# Designing a minibinder against FlbD

The binder covers a largely nonpolar surface of the bacterial flagellar protein FlbD: one face of a long helix rich in alanine, valine and leucine, together with the strands and loops near the N terminus.

Target sequence: MILLTRINGEAFALNPDLIERVEETPDTHITLVDGKHLMVTESLNDVIDAIRRDRATVLALASEVADEVIAADDPEDPNVVPLTTRR

Starting minibinder, 91 residues: SSSSSFFRRELERFRSLKSELERISPSPAVKRLLARADEVVDFLERKGVLDDDDPEVVNADNVEAVEAAFLFDVFIEVFIRILPRYARRRS

A model of the two together, with the target as the first chain:
Amino acid sequence: MILLTRINGEAFALNPDLIERVEETPDTHITLVDGKHLMVTESLNDVIDAIRRDRATVLALASEVADEVIAADDPEDPNVVPLTTRR
Amino acid sequence: SSSSSFFRRELERFRSLKSELERISPSPAVKRLLARADEVVDFLERKGVLDDDDPEVVNADNVEAVEAAFLFDVFIEVFIRILPRYARRRS
């Protein structure tokens, strides 16, 4: 979910996976996969950065949580070495 | 054709991954993870965030619902990452 602001100043959250297209002519116009159109105060670059941050944050946190689960479940290594390779 | 089919597909994907992890003899750590993920889904369902009406409904005044939607995406990615680790151990 990314936080955006409608032209009227109202904040809302949008699932970035539903974005088909983002255009700036001159206002930022988001077209959703269902054909819905949204106008937001954020610039094209701000929307792109928000999408990038959302995905990067999801992947980074998922890696950390996955590593924690695997480390907690490591039954045979009494020497708890961080997640890296071993033989 | 609506956003509703997206949320239903994501929930089906979540349930499929969870079921697969449960099948391969989940450890206490995996059980705790799945319980936490279920709490997030239950919260989202109560708030109507996973409803099929509108993907843009969650506003800034409902910060907890926005955070829960983020965590839902995180848990799907966690399941994808850990599942191969346990599936290959069966051989």
């Amino acid at each position: 979910m990314i936080l955006l602001t409608r032209i009227n100043g109202e904040a809302f959250a949008l699932n970035p996976d539903l974005i088909e297209r983002v255009e700036e002519t001159p206002d930022t116009h988001i077209t959703l996969v269902d054909g819905k159109h949204l106008m937001v105060t954020e610039s094209l670059n701000d929307v792109i950065d928000a999408i990038r941050r959302d995905r990067a944050t999801v992947l980074a946190l998922a890696s950390e949580v996955a590593d924690e689960v695997i480390a907690a479940d490591d039954p045979e290594d009494p020497n708890v070495v961080p997640l890296t390779t071993r033989r | 054709s609506s956003s509703s089919s997206f949320f239903r597909r994501e929930l089906e994907r979540f349930r499929s991954l969870k079921s697969e992890l449960e099948r391969i003899s989940p450890s206490p750590a995996v059980k705790r993870l799945l319980a936490r993920a279920d709490e997030v889904v239950d919260f989202l369902e109560r708030k109507g965030v996973l409803d099929d009406d509108d993907p843009e409904v969650v506003n800034a005044d409902n910060v907890e619902a926005v955070e829960a939607a983020f965590l839902f995406d995180v848990f799907i990615e966690v399941f994808i990452r850990i599942l191969p680790r346990y599936a290959r151990r069966r051989s």

The binder lays its third helix along the FlbD helix, with further contacts from helices 1 and 2 and a long loop. All structures and binding changes here come from computation, not experiment. Each round mutates the baseline, the best design so far. Target residues are marked "FlbD" or "target"; all others belong to the binder.

## Helices 1 and 2 and the interface rim

Round 1 puts lysine in place of Ser1, and computed binding stays about level. Neither residue makes a lasting contact with FlbD from this end of the chain.

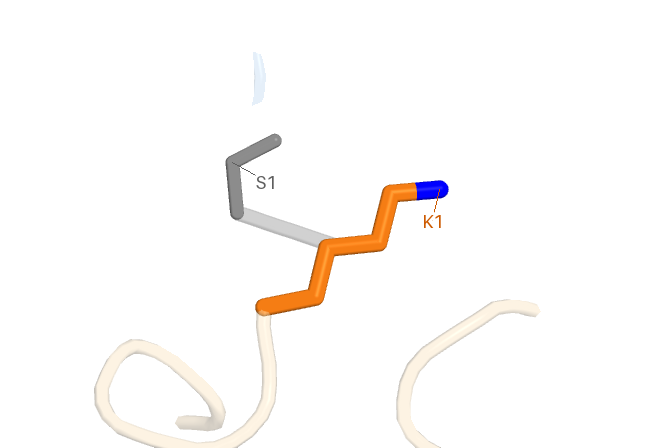
Lysine (orange) in place of Ser1 (gray), with no target residue (blue in other close-ups) near enough to draw. These views use one predicted model apiece and draw its polar contacts as dashes; the text counts only contacts that most of the models share.

With tyrosine in place of Phe6 in helix 1, round 2 scores about the same as the baseline. Phenylalanine lies against FlbD Asn15, Asp17 and Leu18. Tyrosine keeps the latter two, and its hydroxyl seems to add nothing.

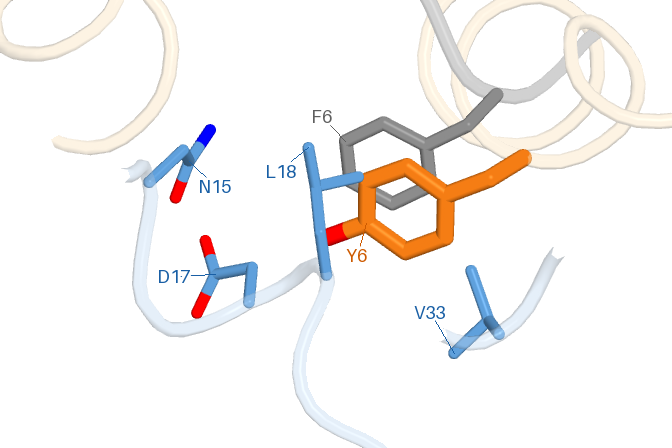
Tyrosine in place of Phe6, beside FlbD Asn15, Asp17, Leu18 and Val33.

Round 3 tries isoleucine in place of Ala29 in helix 2, with little predicted effect. The contact shifts from FlbD Val69 to FlbD Asp73, and Arg89 gains a salt bridge to target Asp74, without evident net benefit.

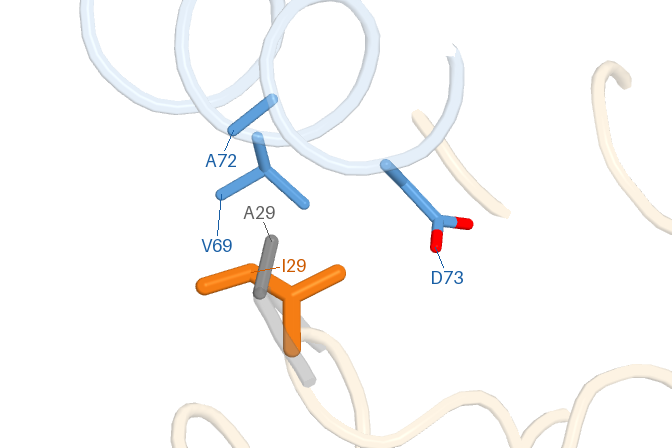
Isoleucine in place of Ala29, near FlbD Val69, Ala72 and Asp73.

Round 4 combines methionine in place of Phe6, asparagine in place of Glu56, phenylalanine in place of Ala60 and methionine in place of Ala69. Computed binding hardly moves. In the long loop, position 56 gives up salt bridges to FlbD Arg6 and Lys36 to rest on target Leu18, while Phe60 gains nonpolar contact with FlbD Leu3 and Phe12. Met6 stays on target Leu18 and Met69 on target Met1. Gains and losses may cancel, or each may be small.

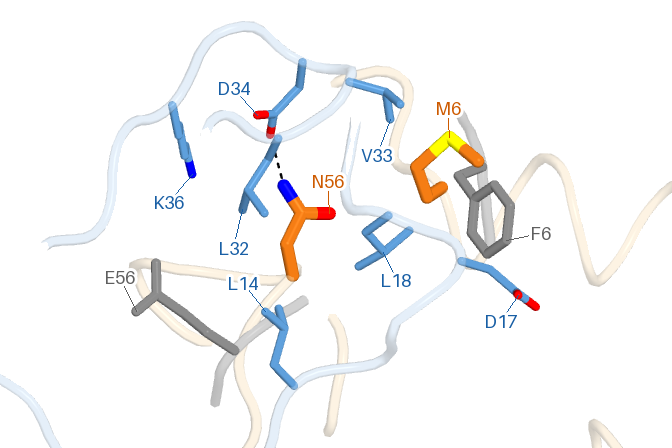
Asparagine in place of Glu56 and methionine in place of Phe6, with FlbD Asp17, Leu18, Val33 and Lys36.

Tryptophan in place of Val30, in round 5, is predicted to weaken binding. This helix 2 valine only grazes FlbD Val69, and tryptophan merely brushes target Val69 and Asp73. Although Ala29 gains contact with FlbD Asp73, the bulky ring may be hard to accommodate.

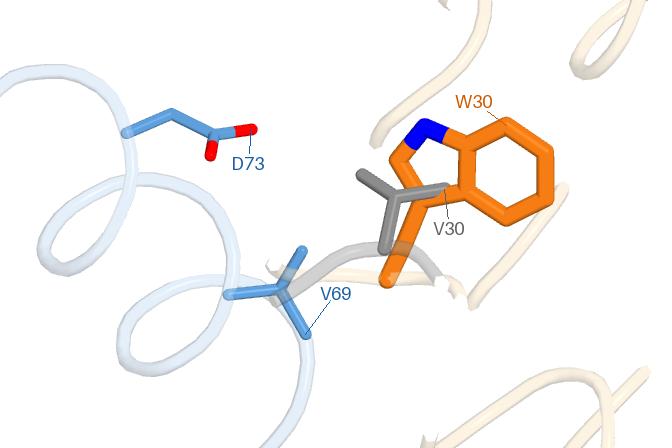
Tryptophan in place of Val30, near FlbD Val69 and Asp73.

## Helix 3 and its flanking contacts

Round 6 brings leucine in place of Phe6, phenylalanine in place of Ala29, aspartate in place of Glu77 and lysine in place of Arg89. Computed binding goes down sharply, and the binder can no longer be placed reliably. In the baseline, Glu77 in helix 3 forms a salt bridge with FlbD Arg55 and leans on target Leu59. The shorter aspartate might not reach, but the other mutations could also be responsible.

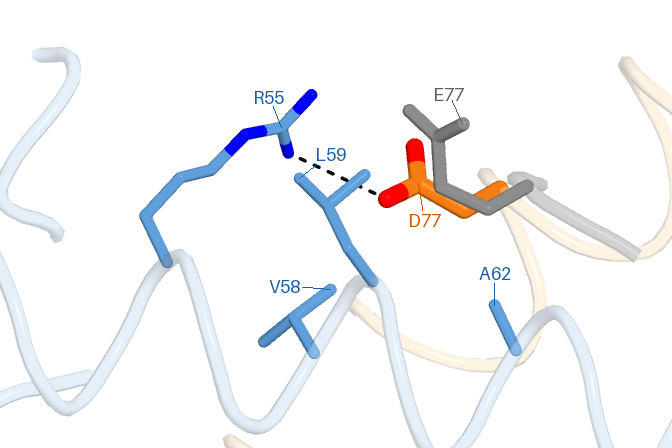
Aspartate in place of Glu77, with FlbD Arg55, Val58, Leu59 and Ala62.

Round 7 has tryptophan in place of Phe6, serine in place of Ala69, tryptophan in place of Phe70 and lysine in place of Glu77, and it scores below the baseline. Lys77 touches FlbD Val58 and Leu59, but its positive charge cannot pair with target Arg55. Ser69 loses FlbD Met1, while both tryptophans stay in contact with the target. Elsewhere, Leu33 leaves target Val69 and Val74 leaves target Ala62. The charge reversal is a plausible cause, though it is not isolated.

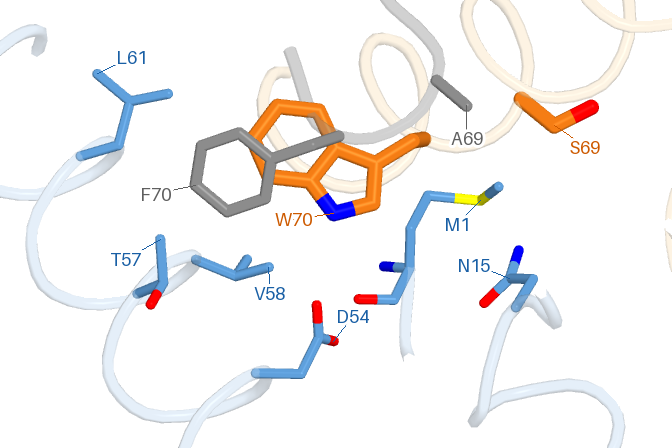
Tryptophan in place of Phe70 and serine in place of Ala69, with FlbD Met1, Asn15, Val58 and Leu61.

In round 8, lysine in place of Arg89 leaves computed binding essentially unchanged. Neither side chain holds on to FlbD from this end of helix 3, which suggests that the loss in round 6 comes from the other mutations.

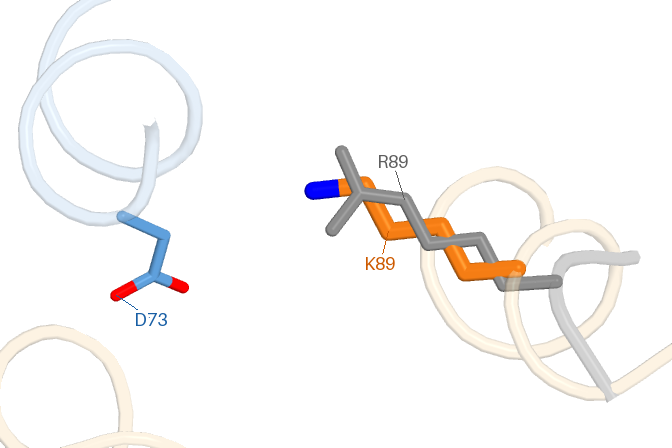
Lysine in place of Arg89, near FlbD Asp73.

Threonine in place of Ala29 scores level with the baseline in round 9. It keeps FlbD Val69 and adds a hydrogen bond to target Asp73. Leu33 loses its own contact with FlbD Val69, perhaps offsetting the new bond.

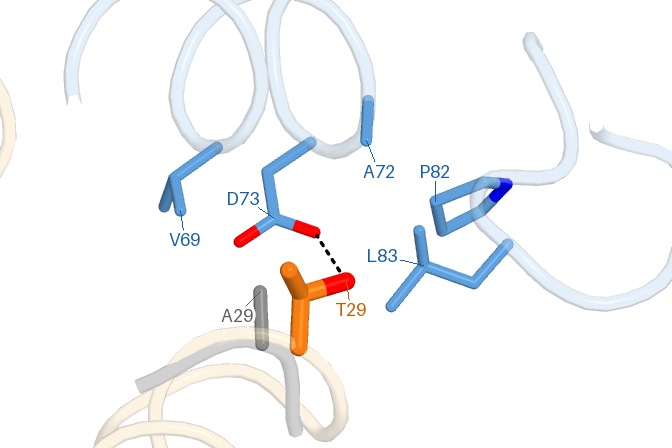
Threonine in place of Ala29, beside FlbD Val69, Ala72 and Asp73.

## The long loop and the helical face

Round 10 sets aspartate in place of Glu56, and predicted binding holds steady. The salt bridges to FlbD Arg6 and Lys36 give way to a backbone hydrogen bond with target Asn15 and packing against target Asn15 and Leu18. Ala60 also settles on FlbD Ala11. As round 4 suggests, the loop seems able to trade these charge pairs for other contacts.

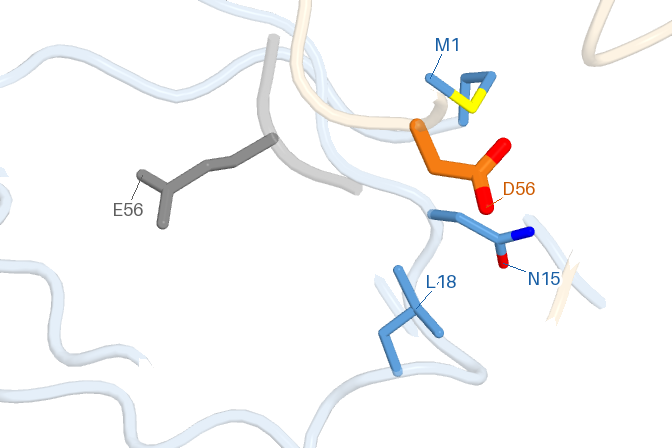
Aspartate in place of Glu56, with FlbD Met1, Asn15 and Leu18 and the old binder overlaid on the new pose.

Round 11, threonine in place of Phe70, makes little difference to computed binding. The ring in helix 3 lies across FlbD Thr57, Val58 and Leu61, whereas threonine only skims target Met1 and Val58. The contacts do not explain why losing this packing costs so little.

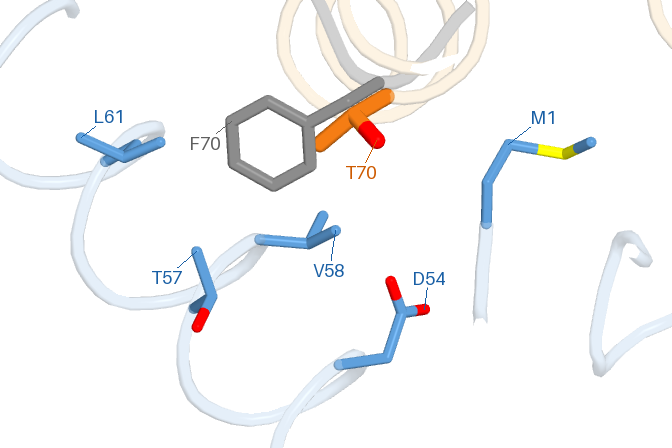
Threonine in place of Phe70, with FlbD Met1, Thr57, Val58 and Leu61.

Round 12 introduces aspartate in place of Ser2, tyrosine in place of Phe6, leucine in place of Phe7 and proline in place of Glu77. The variant scores far below the baseline and yields no trustworthy complex. Ser2 and Phe7 have little or no target contact to lose, and Tyr6 alone is neutral. Proline is the likeliest suspect, since it cannot pair with FlbD Arg55 and tends to break helices, but it is not tested alone.

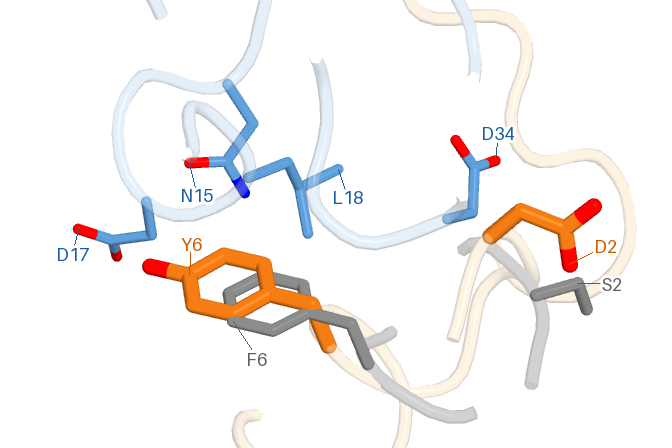
Tyrosine in place of Phe6 and aspartate in place of Ser2, overlaid on the earlier pose beside FlbD Asn15, Asp17, Leu18 and Asp34.

Round 13 combines alanine in place of Pro55, threonine in place of Val57, isoleucine in place of Val66 and leucine in place of Ile82. Computed binding goes up. In helix 3, Ile66 keeps FlbD Met1 and adds target Ala13, while Leu82 keeps FlbD Ala66 and Ile70 and adds target Val69. Arg89 gains a salt bridge to FlbD Asp74. In the loop, Ala55 has less contact with target Leu18 than proline does, and Thr57 has no stable partner. Fuller nonpolar packing may explain the gain, although no single mutation can be credited. All four carry forward as the new baseline.

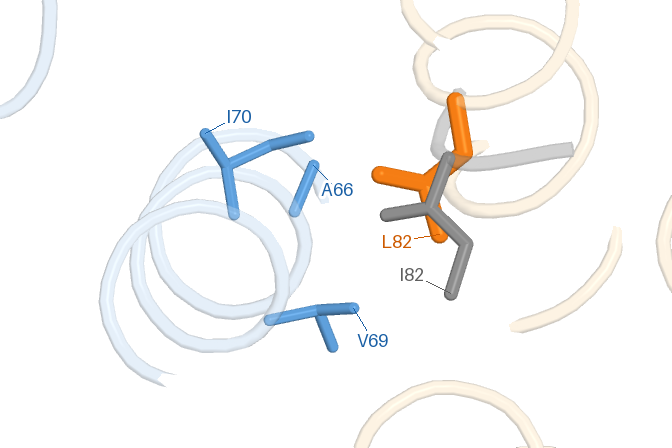
Leucine in place of Ile82, with FlbD Ala66, Val69 and Ile70.

Round 14 takes isoleucine in place of Phe7, leucine in place of Ala29, and asparagine in place of both Leu33 and Leu82. The set is predicted to weaken binding greatly, leaving no dependable model of the complex. In the baseline, Phe7 touches FlbD Leu18, and Leu33 and Leu82 both cover target Val69. Two polar amides probably suit that hydrophobic patch poorly, though their share of the loss is unknown.

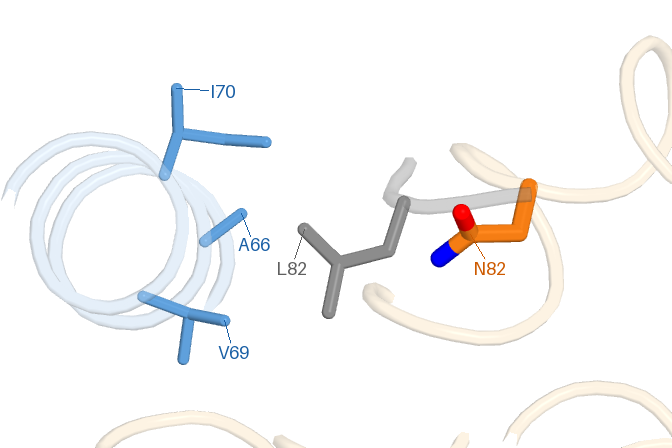
Asparagine in place of Leu82, overlaid on the earlier pose beside FlbD Ala66, Val69 and Ile70.

With methionine in place of Ser27, threonine in place of Ile66, asparagine in place of Val78 and alanine in place of Arg81, round 15 sends computed binding steeply down. The binder's position is too uncertain to read new contacts. In the baseline, Ser27 and Arg81 hydrogen-bond to FlbD Asp73 and Ser63 respectively, Val78 sits on target Ala62 and Val65, and Ile66 covers target Met1 and Ala13. Removing those bonding groups while making nonpolar sites polar plausibly undermines several areas at once.

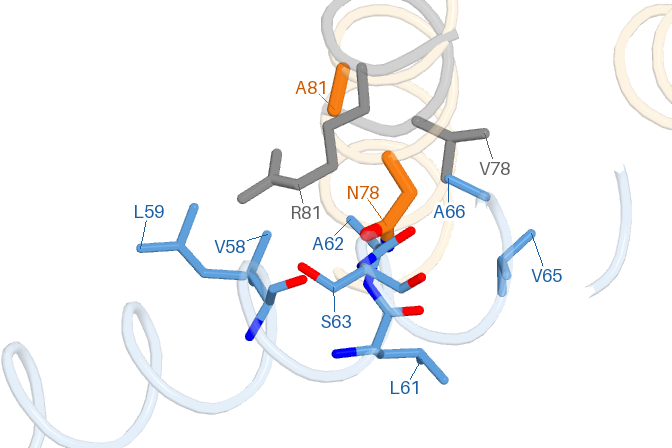
Asparagine in place of Val78 and alanine in place of Arg81, overlaid on the earlier pose beside FlbD Ala62, Ser63, Val65 and Ala66.

## Around the N-terminal region of FlbD

Round 16 puts glutamine in place of Ala69 in helix 3 and scores above the baseline. Alanine by now scarcely reaches FlbD Met1, while the longer glutamine rests against it. Elsewhere, Glu56 gains contact with target Leu18 and Leu32 and nears the like charge of target Asp34, and Arg89 loses FlbD Asp74. Better coverage of target Met1 may help, but length may not suffice: methionine here also touches it in round 4, among other mutations, without a gain. Gln69 joins the baseline.

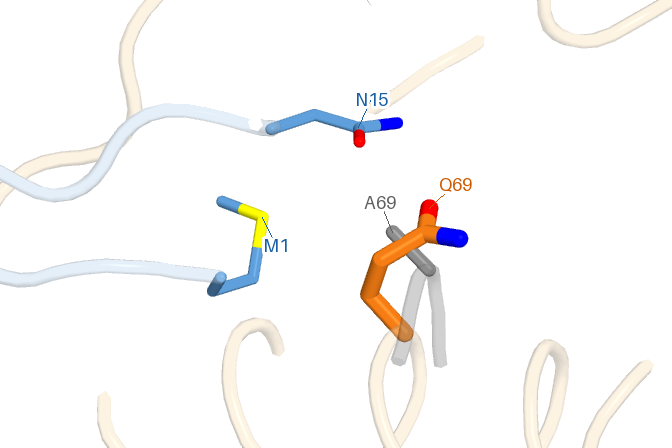
Glutamine in place of Ala69, with FlbD Met1 and Asn15.

In round 17, tyrosine in place of Val58 takes computed binding down. This loop valine nestles against FlbD Met1 and makes a backbone hydrogen bond with target Ala13. Tyrosine loses both, only brushing FlbD Phe12 and Ala13, and Glu56 comes off target Leu18 and Leu32. The large ring probably keeps the loop from lying against the target strand.

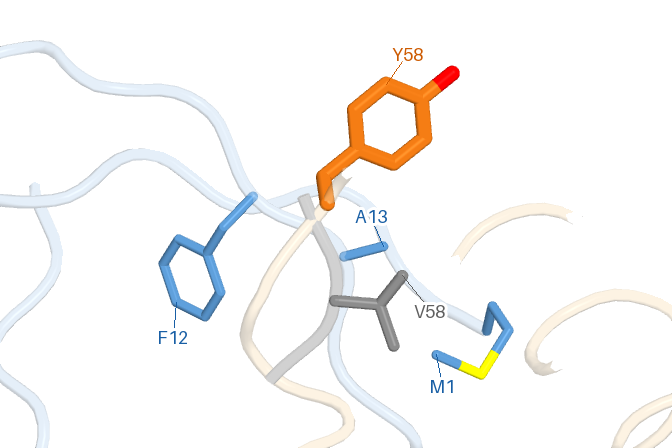
Tyrosine in place of Val58, with FlbD Met1, Phe12 and Ala13.

Round 18 tries isoleucine in place of Val58, phenylalanine in place of Ala60, lysine in place of Phe70 and isoleucine in place of Arg81, and is predicted to weaken binding. Position 58 again loses FlbD Met1 and its backbone bond. Phe60 leaves target Ala11 and Phe12, and Lys70 finds no regular partner. Ile81 keeps FlbD Ala62 and Ala66 but cannot hydrogen-bond to target Ser63. The loosened loop echoes round 17, though any of these losses could contribute.

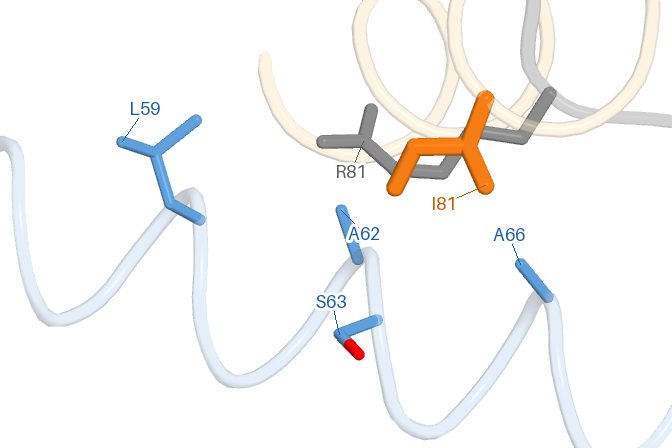
Isoleucine in place of Arg81, with FlbD Leu59, Ala62, Ser63 and Ala66.

Alanine in place of Ser3, in round 19, scores on a par with the baseline. This serine near the binder's N terminus has no consistent contact, and alanine only glances off FlbD Leu18 and Asp34, apparently too lightly to matter.

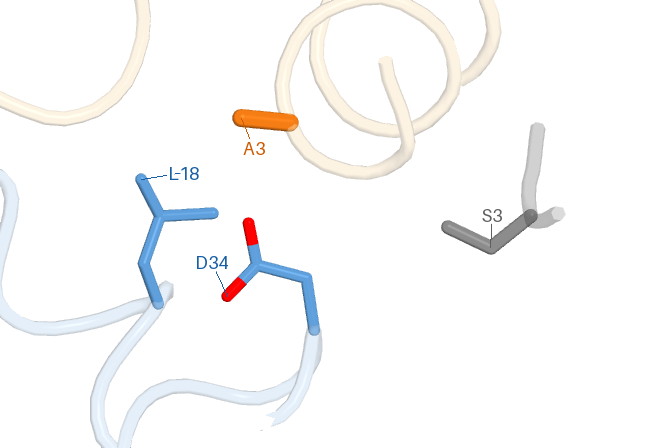
Alanine in place of Ser3, with FlbD Leu18 and Asp34 and the old binder overlaid on the new pose.

## The whole interface

The best design comes from round 16 and scores far above the start. It carries Ala55, Thr57, Ile66, Gln69 and Leu82.

Final sequence: SSSSSFFRRELERFRSLKSELERISPSPAVKRLLARADEVVDFLERKGVLDDDDAETVNADNVEAIEAQFLFDVFIEVFIRLLPRYARRRS

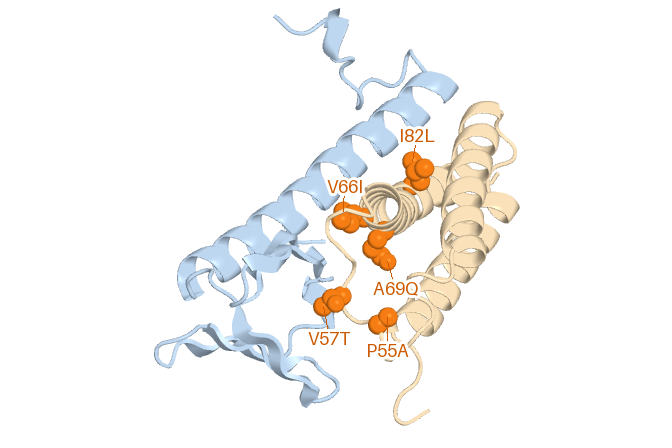
The final complex, with FlbD pale blue, the binder pale orange and side chains that differ from the start as orange spheres.

The predictions favor an aliphatic stripe against the long FlbD helix, formed by Val74, Val78 and Leu82 with Leu33 alongside. They also favor keeping its polar neighbors: Glu77 for target Arg55, Arg81 for target Ser63, and Ser27 and Tyr86 for target Asp73. Support for these comes from modelled contacts and combined mutations.

Single mutations give clearer guidance around FlbD Met1, favoring glutamine over alanine at 69 and compact valine over tyrosine at 58, where the backbone pairs with target Ala13. Ile66 completes that patch. Positions 1, 3, 6, 29, 56, 70 and 89 each tolerate at least one substitution without predicted gain.

The predictions argue against bulky aromatics at 30 and 58 and, less directly, against replacing Glu77 or putting polar side chains at 33, 66, 78 and 82.